Biochemist: The target is plasmid stabilization system protein ParE from Flavobacterium.

Target sequence: MVFKVFLLPLAKKEINESIDFYESKRKGLGKEFLIHLTSYIKILKVYPHICAIKKLPHYRELPLKKFPFVIIFEISQNEVIVHSVFHTSRNSHKKP

Starting minibinder: METENQRKIRELKEELEQVKEQEKSMYEDMKEAGGEEAFAEKFGNPDIFETVEEKFSNNIKQIEREIVEYAEEEERERERERERER

This is the structural model for those sequences.
Amino acid sequence: MVFKVFLLPLAKKEINESIDFYESKRKGLGKEFLIHLTSYIKILKVYPHICAIKKLPHYRELPLKKFPFVIIFEISQNEVIVHSVFHTSRNSHKKP
Amino acid sequence: METENQRKIRELKEELEQVKEQEKSMYEDMKEAGGEEAFAEKFGNPDIFETVEEKFSNNIKQIEREIVEYAEEEERERERERERER
Repeated sequence: MVFKVFLLPLAKKEINESIDFYESKRKGLGKEFLIHLTSYIKILKVYPHICAIKKLPHYRELPLKKFPFVIIFEISQNEVIVHSVFHTSRNSHKKP
Repeated sequence: METENQRKIRELKEELEQVKEQEKSMYEDMKEAGGEEAFAEKFGNPDIFETVEEKFSNNIKQIEREIVEYAEEEERERERERERER
């Protein structure tokens, strides 16, 4: 089964900001972040139930391996709704 | 009516069913791809099979623990009710 993945405005903003941040640290690092993130989005397209519900009633978290980020999402029927791509160390008090 | 613990157990069992179905599908997809490396290439990440397999295993174990915990709490509450009715 393949799920439709939708990125909400906050998630899109966070992704773009993170790409810019890593690119400012080293040429090409923003691209590495995006490639790594994309591999995890592909997991969500096929196996979104690998992540337990962390915050009832709906939210699930998928941590990235190589970057300190968590994909915060929910599953609704055959859709995955990505609410945030959240930096785990920087914004812990603002986590949804 | 269903108690709160019974509702949580029902919801957890529904979730467990979904997780196990996707785990089965993952192993079928890996076999069809021709092994772990071929599977990982579809995602563009060499560690993807290990990542997905570990996530399924941990999630299943967690859900099973939570079901047991809620079932034990429900039984404790039923025992308290019996003692009050004596």

Structural biologist: All structures and binding outcomes here are computational estimates, not measurements.

Biochemist: After Asp29His and Asn59Val, how well does the binder bind?

Structural biologist: Less well, the prediction says, so the starting sequence stays. His29 keeps the hydrogen bond to target Tyr47, but Val59's side chain cannot make asparagine's bond to the target's His49 backbone. Binder Asp47 also loses its salt bridge to target Lys65. Either loss could matter.

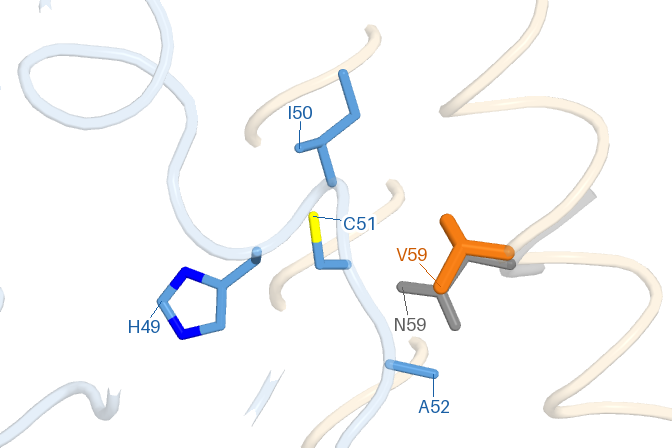
Asn59Val, with the old side chain gray, the new one orange, and target His49, Ile50, Cys51 and Ala52 blue. The close-ups each come from a single predicted structure, whose polar contacts are dashed; the text follows the consensus of the predictions, so the two can differ.

Biochemist: Do Glu15Asp and Thr51Val make binding tighter or looser?

Structural biologist: Tighter, as modelled, and this becomes the working design. The shorter Asp15 keeps the salt bridge to target Arg60 and adds contact with target Ile53. Val51 still meets target Tyr40, where replacing a hydroxyl with a methyl may suit the aromatic ring. Their contributions cannot be separated.

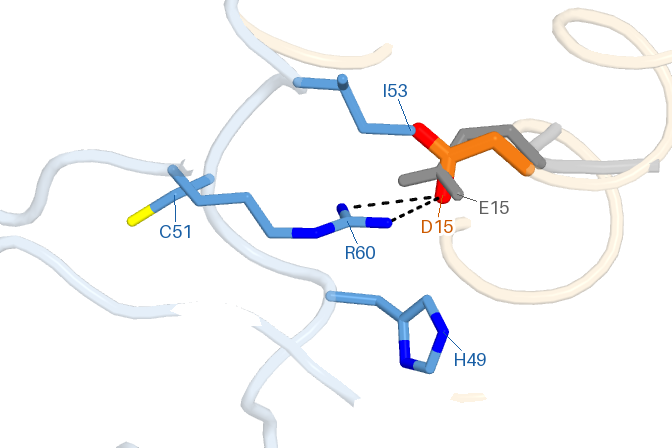
Glu15Asp near target Ile53 and Arg60.

Biochemist: True or false: Asp15Gln with Phe43Trp strengthens binding.

Structural biologist: False; predicted binding is far weaker. Neutral Gln15 loses the salt bridge to target Arg60. Trp43 keeps target Lys42 and Ile43 and reaches Val46 and Tyr47 too. The missing charge, the extra bulk or both may be responsible.

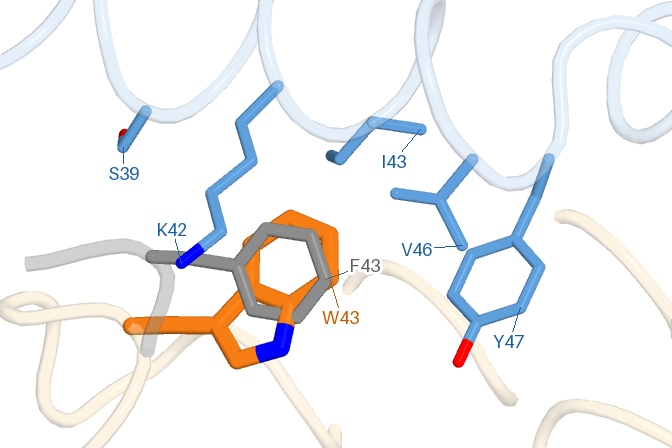
Phe43Trp beside target Lys42, Ile43, Val46 and Tyr47.

Biochemist: How does binding fare after Val19Asn and Asp47Leu?

Structural biologist: Much worse, by prediction. Asn19 exchanges nonpolar contact with target His49 for a backbone hydrogen bond, while binder Asn59 loses its own bond there. Leu47 gives up the salt bridge to target Lys65 and finds no lasting partner.

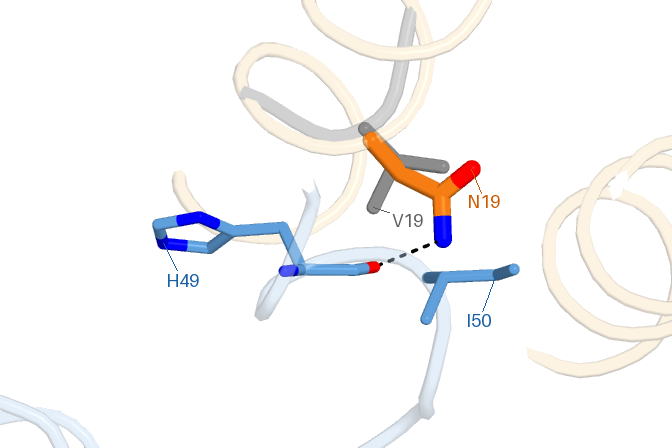
Val19Asn beside target His49 and Ile50.

Biochemist: Is the design with Asp29Glu and Phe56Tyr tighter or looser than the working design?

Structural biologist: Far looser, computationally. Asp29 normally hydrogen-bonds to target Tyr47, and Phe56 rests against target Tyr47 and Ile50. Extra length or a hydroxyl might disturb that fit, but the mutant cannot be placed reliably, so the cause is uncertain.

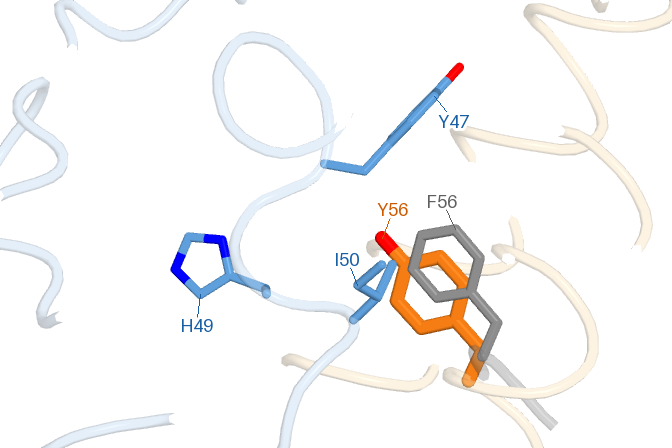
Phe56Tyr with target Tyr47, His49 and Ile50.

Biochemist: True or false: Met26Leu with Asp47Arg improves binding.

Structural biologist: False; binding is expected to weaken. Leu26 touches target Tyr47 as methionine does, but Arg47 has no stable partner. Putting a positive charge in place of the acid paired with target Lys65 is a plausible cost.

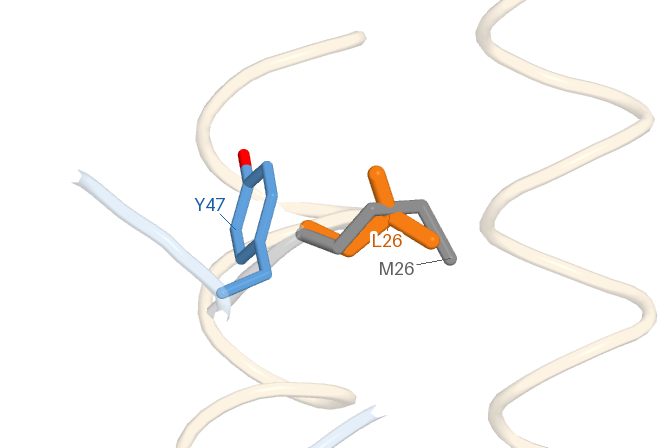
Met26Leu beside target Tyr47.

Biochemist: After Gln22Met and Asn45His, how well does it bind?

Structural biologist: Far less well in the model. Met22 touches more residues, adding target Phe3 and Pro48, but loses glutamine's hydrogen bonds to the side chain and backbone of target His49. In the binder's loop, His45 only grazes target Ser39, to which asparagine hydrogen-bonds. Broader contact apparently cannot replace these bonds.

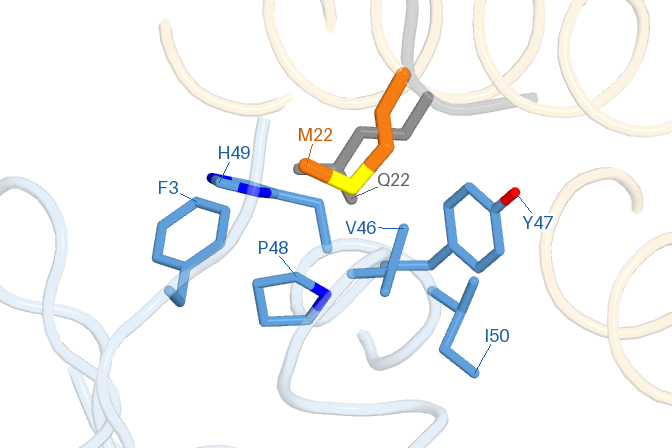
Gln22Met among target Phe3, Tyr47, Pro48 and His49.

Biochemist: Do Asn45Tyr and Lys55Met tighten or loosen binding?

Structural biologist: They are predicted to loosen it. Tyr45 trades the hydrogen bond to target Ser39 for contact with target His36 and Lys66. Met55 keeps target Ile50 and adds Leu62, but binder Asp47 loses its salt bridge. The polar losses may outweigh the added packing.

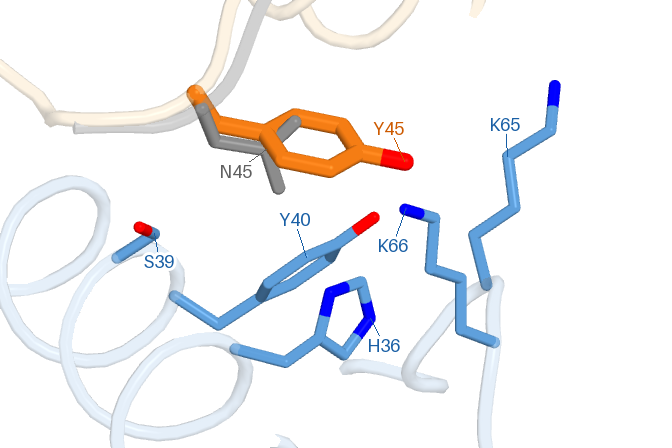
Asn45Tyr near target His36, Ser39 and Lys66.

Biochemist: True or false: Lys8Phe with Lys55Tyr strengthens binding.

Structural biologist: True, predicted binding improves, and both enter the working design. Lys8 has no steady partner, whereas Phe8 lies against the target's Lys54 and Lys55. Binder Tyr55 spans target Ile50, Leu62, Pro63 and Lys65 and hydrogen-bonds to the Pro63 backbone. The first helix also gains hydrogen bonds. Together these seem to outweigh losing binder Asp47's salt bridge and binder Asn59's bond to target His49.

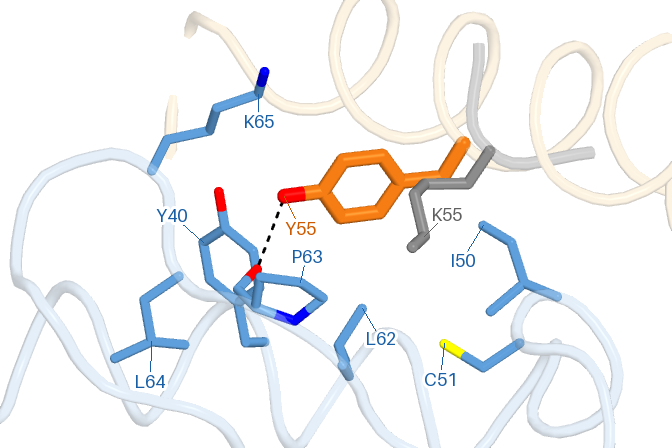
Lys55Tyr among target Ile50, Leu62, Pro63 and Lys65.

Biochemist: How well does it bind after Val19Asn and Phe39Val?

Structural biologist: Much less well, the prediction suggests. Asn19 again swaps packing against target His49 for a backbone hydrogen bond, and the small Val39 loses phenylalanine's contact with target Tyr47. Burying a polar amide may be costly, though neither Asn19 design isolates that effect.

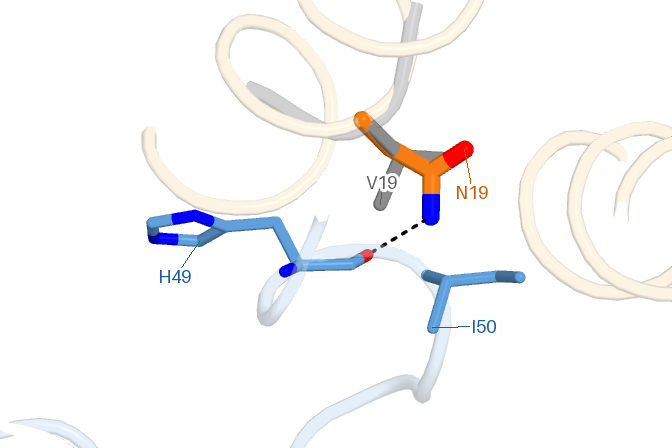
Val19Asn near target His49 and Ile50.

Biochemist: With Gln18Phe and Val52Met, is binding tighter or looser?

Structural biologist: Neither; modelled binding is about the same, so the working design stands. Phe18 touches target His49 as glutamine does. The longer Met52 keeps target Ile43 and Ile50 and adds Tyr47. Elsewhere, hydrogen bonds are both gained and lost, perhaps cancelling out.

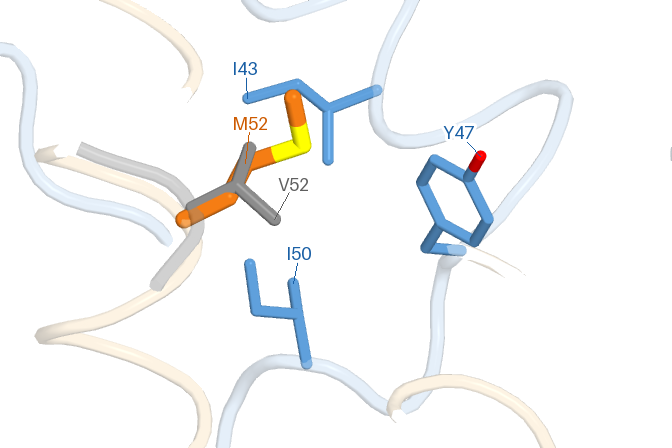
Val52Met among target Ile43, Tyr47 and Ile50.

Biochemist: True or false: Gln22His with Tyr55Phe tightens binding.

Structural biologist: False; computed binding is much weaker. His22 stays against target His49 but makes neither of glutamine's hydrogen bonds. Phe55, lacking the hydroxyl, loses the bond to target Pro63, along with contact with target Lys65. Precisely placed polar groups seem important at one or both sites.

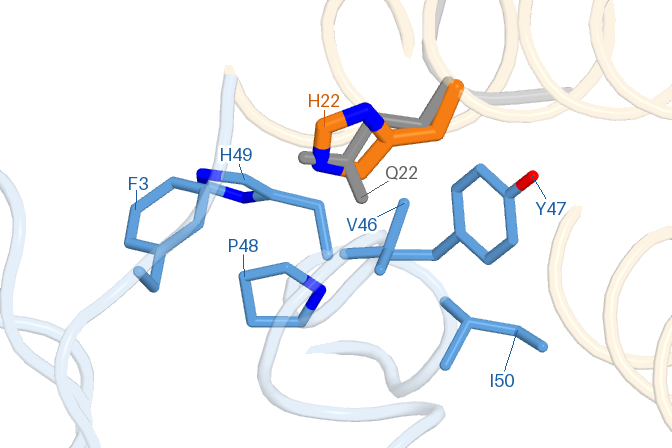
Gln22His beside target Tyr47, Pro48 and His49.

Biochemist: After Phe39Trp and Phe43Trp, how well does it bind?

Structural biologist: Less well, as predicted. Trp39 retains target Tyr47, while Trp43 again extends to target Val46 and Tyr47. The contacts do not explain the decline.

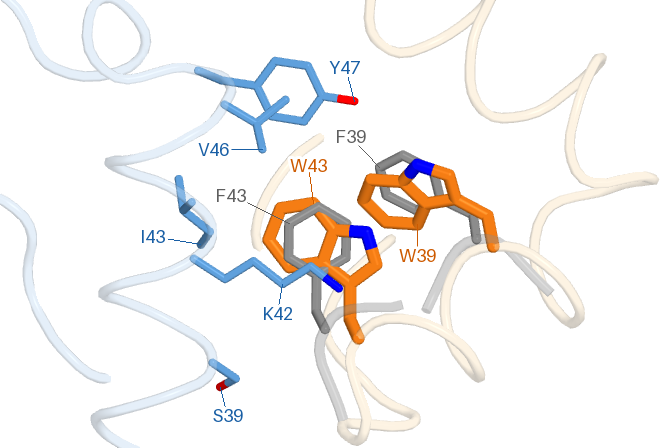
Phe39Trp and Phe43Trp near target Lys42, Ile43, Val46 and Tyr47.

Biochemist: Do Gln22Ile and Tyr55Ile give a tighter or looser complex?

Structural biologist: A far looser one is predicted, with no dependable binding arrangement. Isoleucine side chains cannot supply the hydrogen bonds to target His49 and Pro63, which may be why, but the new contacts are unknown.

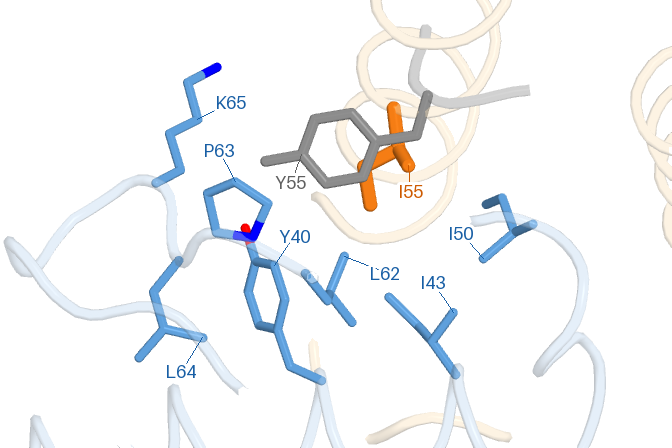
Tyr55Ile with target Ile50, Leu62, Pro63 and Lys65.

Biochemist: True or false: Gln22Val with Met26Trp strengthens binding.

Structural biologist: False; expected binding falls sharply. Both original residues touch target Tyr47. Valine cannot reproduce the bonds to target His49, and tryptophan might crowd the site, but the modelled complex is too uncertain to tell.

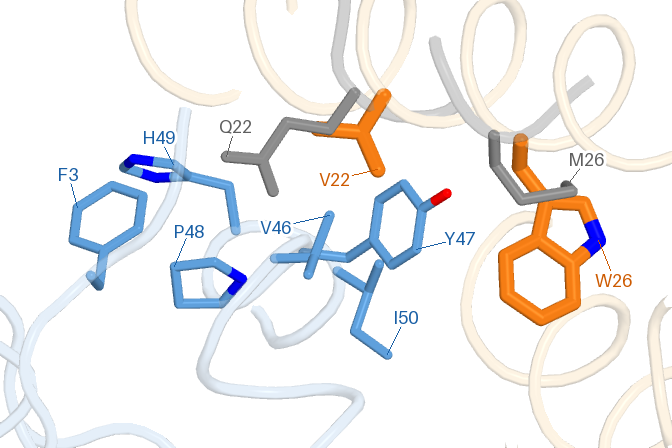
Gln22Val and Met26Trp with target Tyr47, Pro48 and His49.

Biochemist: After Val19Ala and Val52Met, how well does it bind?

Structural biologist: Better, according to the prediction, and both are kept. Ala19 only brushes target His49, where valine makes fuller contact. Met52 again adds target Tyr47, and binder Ile48 gains target Tyr40. Since Met52 brings no net gain alongside Phe18, its partner mutation seems to matter; perhaps alanine leaves room for the helices to settle.

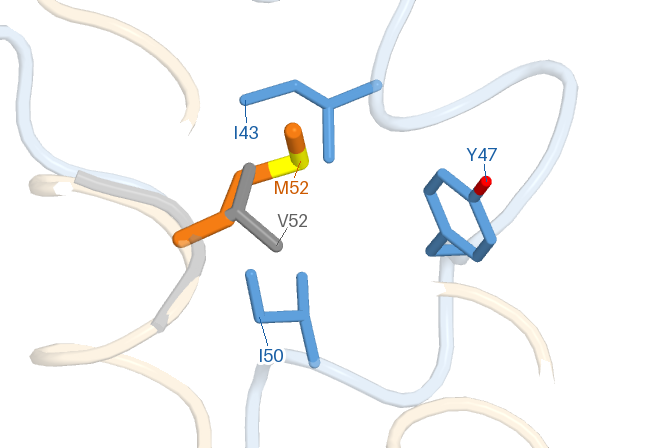
Val52Met beside target Ile43, Tyr47 and Ile50.

Biochemist: Which design is best overall?

Structural biologist: The one carrying Lys8Phe, Glu15Asp, Val19Ala, Thr51Val, Val52Met and Lys55Tyr. It is predicted to bind far better than the start, with a confidently modelled interface.

Final sequence: METENQRFIRELKEDLEQAKEQEKSMYEDMKEAGGEEAFAEKFGNPDIFEVMEEYFSNNIKQIEREIVEYAEEEERERERERERER

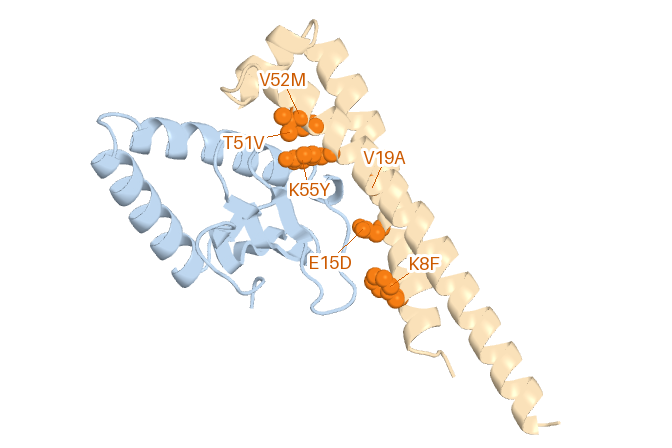
The final complex, with the target pale blue, the binder pale orange and side chains that differ from the start as orange spheres.

Biochemist: What does this target want from a binder?

Structural biologist: The predictions favor nonpolar packing around target Tyr40, Ile43, Tyr47 and Ile50, supplied by binder Met26, Phe39, Phe43, Ile48, Val51, Met52 and Phe56. Around that patch, they favor specific polar partners: binder Asp15 for target Arg60, binder Gln22 for target His49, binder Asp29 for target Tyr47 and binder Asn45 for target Ser39. Aromatic rings extend the interface, with binder Phe8 against the target's lysines and binder Tyr55 bonding to the target's Pro63 backbone. Binder position 19 appears best small and nonpolar.

Because the mutations come in pairs, these preferences are inferences. Still, the predictions argue against replacing binder Gln22 or Asn45, removing the acids at binder positions 15 and 47, putting asparagine at 19, or resizing the phenylalanines at 39 and 43.